# Minibinder variants against a PECAM-1 domain

A phenylalanine stands out on one strand of the target, an Ig-like C2-type domain of human platelet endothelial cell adhesion molecule (PECAM-1). All structures and outcomes here are computed, not measured.

Target sequence: PVDEVQISILSSKVVESGEDIVLQCAVNEGSGPITYKFYREKEGKPFYQMTSNATQAFWTKQKASKEQEGEYYCTAFNRANHASSVPRSKILT

Starting minibinder, 79 residues: NALVTRASFLESAAGIGDPELRRIAIELFDEELARAGTSTIRDSNEVVRRAVAEYRRRRAAARGASRERIRLSVRSNRQ

Computed backbone of the complex, before any changes:
């Protein structure tokens, strides 16, 4: 089962226009294919998703612009974690 | 906190769209495996942070004037 989903900004929290953004969605434990979904708070649908056996997934955006400004979160789940129980990430500020 | 093998790291690194950044990340991961003498890394996001820093240094050396700033934040889970 998927356990303890975390989102991290691996680039700077403040990036210059034209720089890359790197986000990580990671789980402490999980097996089998894990579906990672990345969200912007202002949008209701994931803007990126990836299914992989890895315990972390990355999303990058080359040549970032103001369109990427905002608050982000992610979810992760597999067959052990059904759709009705989707943990949200936590970050320290 | 999860232990990350090279194969697992390569799989997750496929999500790094910038090929130069991806290359640096893989290089640093391999260096850390060699340094530690292990087959897994516990702190793989530190490897990626180092890769981002190195990538930014390379681009800064090739760039000139400042650009518009973009702020990001992440949403915390509600307690």
């Amino acid at each position: 089962p998927v356990d303890e989903v975390q989102i991290s900004i691996l680039s700077s929290k403040v990036v210059e226009s034209g720089e890359d953004i790197v986000l990580q969605c990671a789980v402490n434990e999980g097996s089998g294919p894990i579906t990672y979904k990345f969200y912007r708070e202002k949008e209701g649908k994931p803007f990126y998703q990836m299914t992989s056996n890895a315990t972390q997934a990355f999303w990058t955006k080359q040549k970032a612009s103001k369109e990427q400004e905002g608050e982000y979160y992610c979810t992760a789940f597999n067959r052990a974690n059904h759709a009705s129980s989707v943990p949200r990430s936590k970050i320290l500020t | 906190n999860a232990l990350v093998t090279r194969a697992s790291f390569l799989e997750s690194a496929a999500g790094i769209g910038d090929p130069e950044l991806r290359r640096i990340a893989i290089e640093l991961f391999d260096e850390e495996l060699a340094r530690a003498g292990t087959s897994t890394i516990r702190d793989s996001n530190e490897v990626v942070r180092r890769a981002v820093a190195e990538y930014r240094r390379r681009r800064a050396a090739a760039r000139g004037a400042s650009r518009e700033r973009i702020r990001l934040s992440v949403r915390s889970n509600r307690q």

Each mutant is made from, and compared with, the working design, meaning the best binder so far. Residues belong to the binder unless marked as the target's.

1. Q: The starting design has no reliable placement on the target. What does p.Glu11Ser, in helix 1, mean for engagement?

A: Probably no change. With a small hydroxyl side chain replacing the acid, the binder remains unplaced.

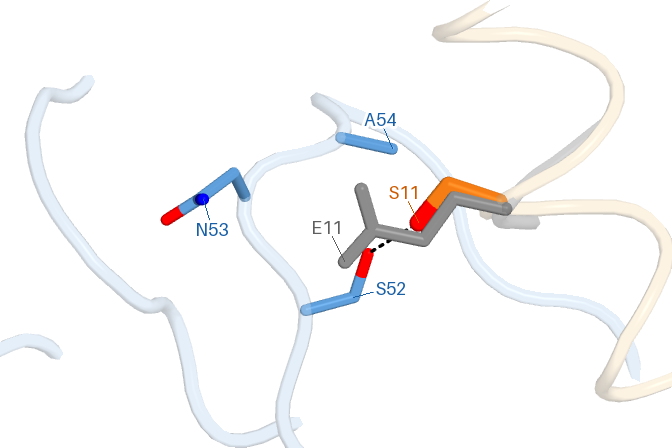
The p.Glu11Ser site, with the old side chain gray, the new one orange, and target Ser52, Asn53 and Ala54 blue. Only one of the repeated predictions is pictured each time, with dashes for its possible hydrogen bonds; the text follows the consensus of the predictions, so the two can differ.

2. Q: Where does p.Asp18Lys + p.Arg71His + p.Asn77Trp, altering two loops and the strand, stand against the working design?

A: Level, with equally poor predicted binding. Reversing the charge at 18 while adding two rings yields no dependable contacts.

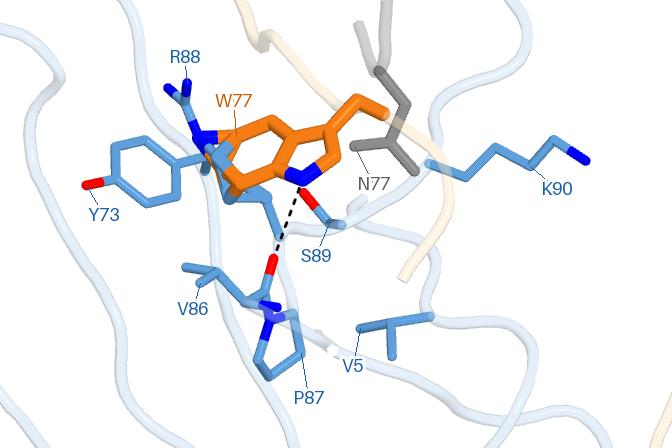
The p.Asn77Trp site with target Val5, Tyr73 and Lys90.

3. Q: What does p.Ala14Arg + p.Ser39Gly + p.Val52Thr + p.Ser76Asn, spanning helices 1 and 3 and two loops, do to the interaction?

A: Nothing notable is predicted. The binder's position stays uncertain.

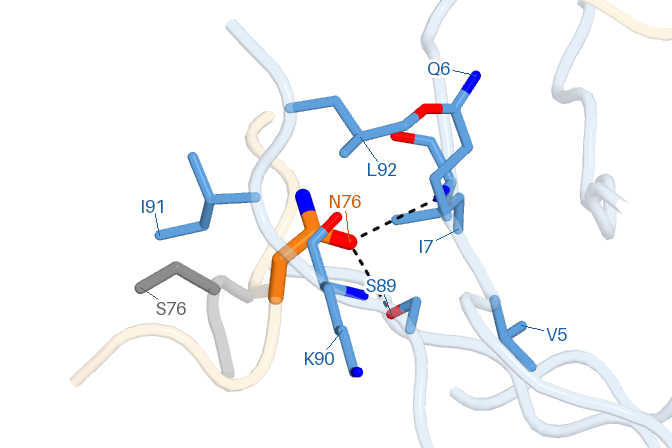
The p.Ser76Asn site with target Gln6, Ile7 and Lys90.

4. Q: Does p.Asn77Gln, in the C-terminal tail, enhance affinity?

A: No, predicted affinity is comparable. The longer amide does not settle the binder onto the target.

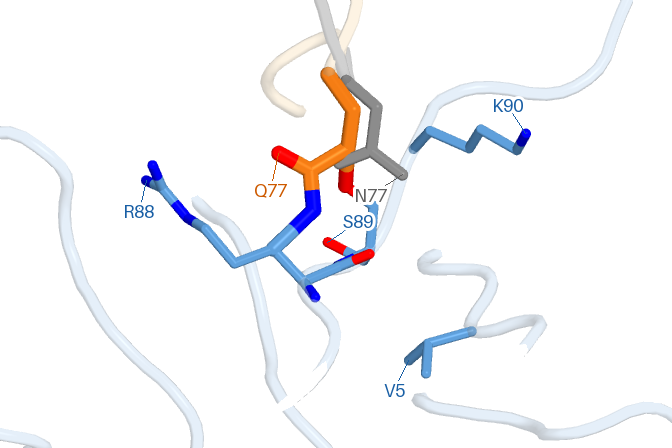
The p.Asn77Gln site with target Val5, Arg88, Ser89 and Lys90.

5. Q: How does engagement respond to p.Ala7Asp + p.Arg49Lys + p.Arg67Glu + p.Ile70Val, in helix 1, helix 3, a loop and the strand respectively?

A: It probably stays just as poor. No trustworthy interface emerges, and the start remains the working design.

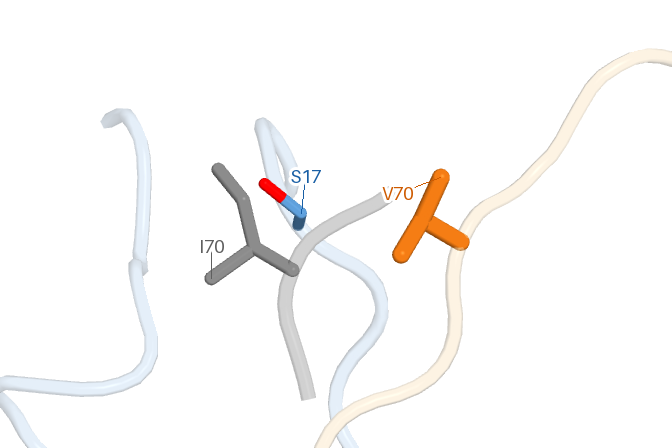
The p.Ile70Val site with target Ser17, the old binder overlaid on the new pose.

6. Q: Where does the loop mutation p.Asp18Gln stand?

A: Far ahead in predicted binding, and it becomes the working design. The binder now has a defined position, with Gln18 hydrogen-bonding to target Asp20 and Thr60 and resting against target Gln62. A neutral amide can donate a hydrogen bond to an acid that aspartate would likely repel. Removing the negative charge may not be enough, since lysine, with other mutations, does not help in mutant 2.

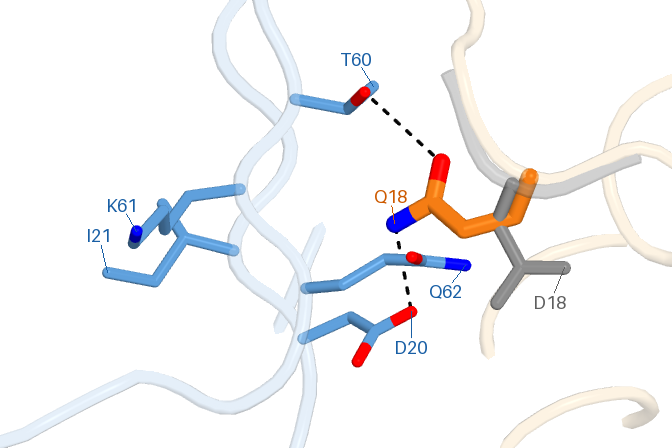
The p.Asp18Gln site with target Asp20, Thr60 and Gln62.

7. Q: Loop residue Glu68 pairs its backbone with target Ser17, while strand residues Ile70 and Ser73 pair with target Val15 and with target Gly70 and Tyr72, respectively. What does p.Glu68Arg + p.Ile70Ser + p.Ser73His do to the interaction?

A: The predicted interaction holds, and the working design stays. The binder shifts, trading those pairings for hydrogen bonds to target Glu16, Val15 and Glu69. Target Asp20 loses its bond to Gln18 but gains a salt bridge with Arg59, so gains plausibly offset losses.

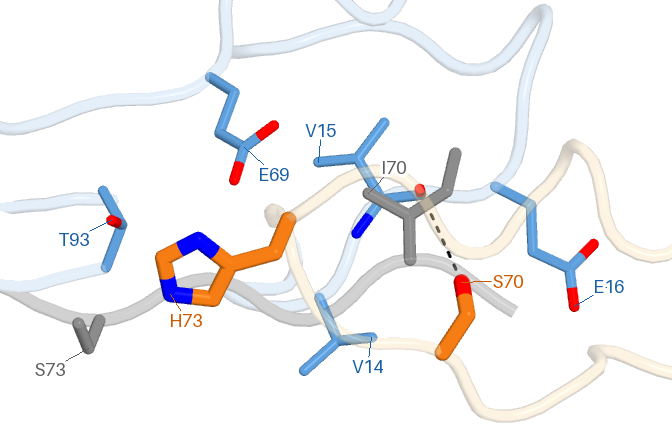
The p.Ile70Ser + p.Ser73His sites with target Val15, Glu16 and Glu69, the old binder overlaid on the new pose.

8. Q: In the loops, Gln18 bonds to target Asp20 and Thr60, Arg67 lies against target Glu16 and Ser17, and Ser76 has no lasting partner. Does p.Gln18Asp + p.Arg67Asp + p.Ser76Asn enhance affinity?

A: No, predicted affinity is diminished. Asp18 sits near target Asp20, Asp67 only grazes target Ser17, and Asn76 bonds to the backbone of target Ile7 and Lys90. Repulsion at 18 may outweigh the new bonds, though the mutations are not separated here.

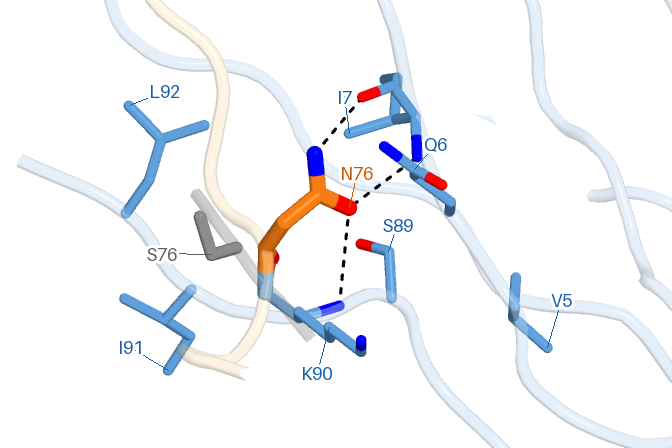
The p.Ser76Asn site with target Ile7, Lys90, Ile91 and Leu92.

9. Q: With Arg67 lying against target Glu16 and Ser17, what does p.Arg67Trp alone mean for engagement?

A: Probably weaker engagement. Trp67 finds no stable partner, and Arg63 exchanges its salt bridge with target Glu19 for bonds to the target backbone. The bulky ring seems to rearrange this polar patch without adding packing of its own.

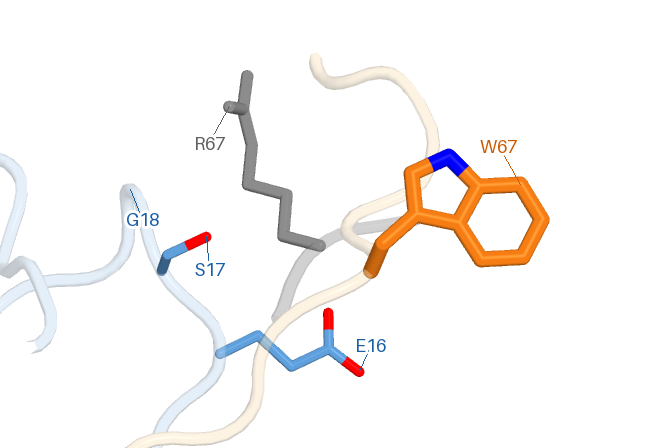
The p.Arg67Trp site with target Glu16, Ser17 and Gly18.

10. Q: Loop residue Ile16 contacts target Phe58 and Thr60, strand residue Arg69 meets target Val14 and Lys66, Ser73 pairs with target Gly70 and Tyr72, and Asn77 brushes target Val5. Where does p.Ile16Leu + p.Arg69Trp + p.Ser73Gln + p.Asn77Met stand?

A: Far behind the working design in predicted binding. The binder can no longer be placed reliably. Disturbed hydrophobic packing or strand pairing could be responsible, but no single mutation can be blamed.

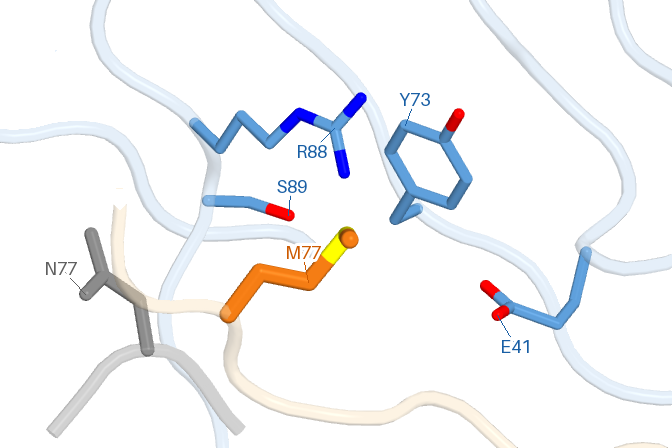
The p.Asn77Met site with target Glu41, Tyr73, Arg88 and Ser89, the old binder overlaid on the new pose.

11. Q: Ala14 and Ser76 lack steady contacts, Val52 in helix 3 touches target Ser11 and Val22, and Arg67 meets target Glu16 and Ser17. What does p.Ala14Arg + p.Val52Ser + p.Arg67Asp + p.Ser76Asn do to the interaction?

A: It tightens the modelled interaction, and all four mutations carry forward. Arg14 lies against target Met50 and bonds to the backbone of target Thr51. Asn76 nestles against target Gln6 and Ile7, bonding to the latter's backbone. Ser52 makes only faint contact and Asp67 none that lasts, so Arg14 and Asn76 are the likelier contributors. Mutant 8 shares Asp67 and Asn76, which adds suspicion to its Asp18.

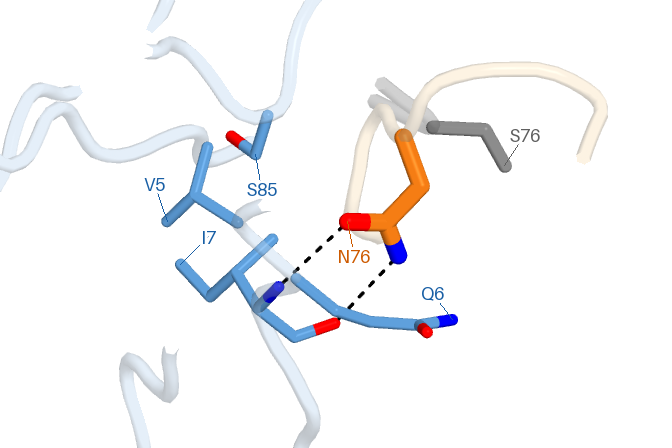
The p.Ser76Asn site with target Val5, Gln6, Ile7 and Ser85.

12. Q: Asn45 in helix 3 rests on target Leu10, Val74 in the strand rests on target Ile7 and Ile9, and Arg78 in the tail has no regular partner. Does p.Asn45Ala + p.Val74Ala + p.Arg78Asn enhance affinity?

A: Yes, predicted affinity is enhanced, making this the working design. Both alanines keep the same partners, and Asn78 skims target Glu4. Alanine at 45 may suit a helix and a leucine neighbor better than asparagine does, but the contacts do not clearly explain the gain.

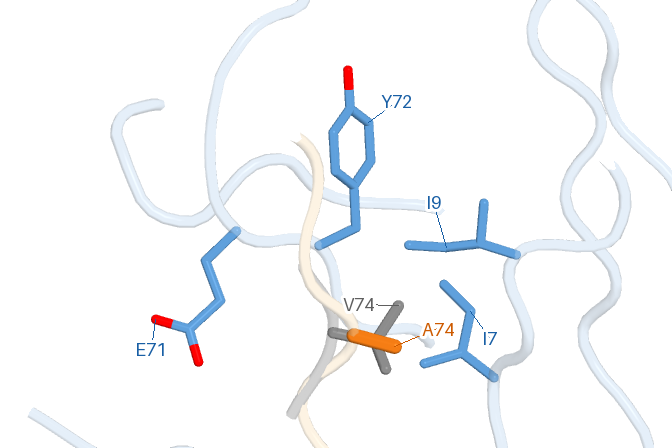
The p.Val74Ala site with target Ile7, Ile9, Glu71 and Tyr72.

13. Q: Arg14 now only grazes target Met50 to Ser52, Gln18 bonds to target Asp20 and Thr60, and Arg49 leans on target Leu10. How does engagement respond to p.Arg14Thr + p.Gln18Thr + p.Arg49Leu?

A: It is probably far weaker. The binder shifts, with Thr14 brushing target Tyr48 and Met50 and Leu49 still on target Leu10. Thr18 bonds to target Gln62 instead, perhaps being too short to bridge glutamine's partners, though the other mutations may share the blame.

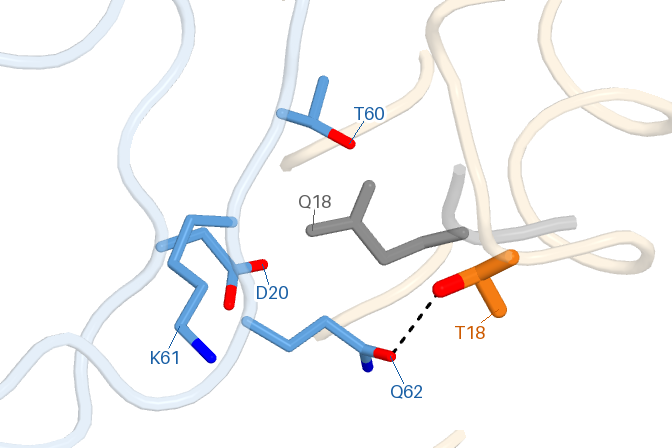
The p.Gln18Thr site with target Asp20, Thr60 and Gln62.

14. Q: Ala2 near the N-terminus touches target Thr55, Gly15 in helix 1 skims target Phe58 and its neighbors, Arg56 in helix 3 forms a salt bridge with target Glu19, and Arg71 meets target Val14 and pairs with target Gly70. Where does p.Ala2Leu + p.Gly15Val + p.Arg56Ile + p.Arg71Glu stand?

A: Far behind in predicted binding, with no dependable placement. Valine may crowd position 15, isoleucine cannot keep the salt bridge, and Glu71 may repel target Glu69. These effects cannot be told apart.

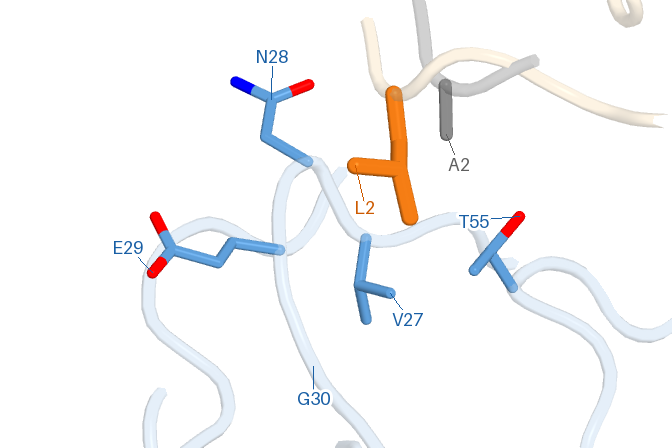
The p.Ala2Leu site with target Val27, Asn28 and Thr55.

The best design overall is mutant 12, which also carries the mutations of mutants 6 and 11. It is predicted to bind far better than the start, with moderate confidence in its interface.

Final sequence: NALVTRASFLESARGIGQPELRRIAIELFDEELARAGTSTIRDSAEVVRRASAEYRRRRAAARGASDERIRLSARNNNQ

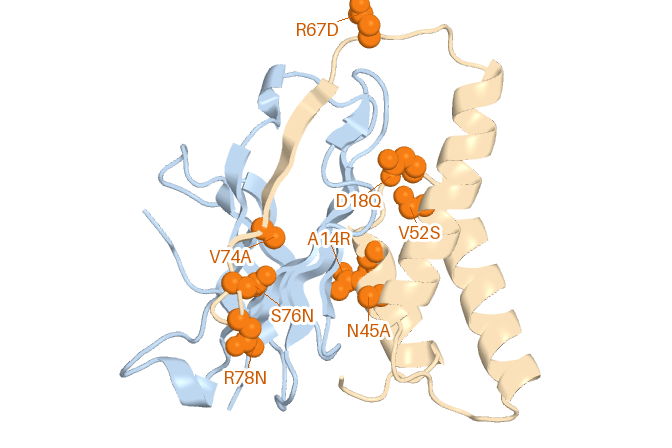
The final complex, with the target pale blue, the binder pale orange and side chains differing from the start as orange spheres.

What does this target want from a binder? The predictions most clearly favor glutamine at 18, a neutral amide that reaches target Asp20 and Thr60. They also favor backbone pairing along residues 68 to 75, with nonpolar Ile70, Leu72 and Ala74 covering target Val15, Ile21, Ile9 and Ile7. Hydrophobic Phe9, Ile16 and Val48 surround target Phe58. Arginines at 56 and 63 meet target Glu19, and Arg75 meets target Glu41 and Glu71. Arg14, Asn76 and the alanines at 45 and 74 are favored only as members of groups.

The predictions disfavor an acid at 18 and tryptophan at 67. Less certainly, because these mutations come in combinations, they argue against threonine at 18, added bulk at 15 or 69, and replacing the arginines at 56 and 71.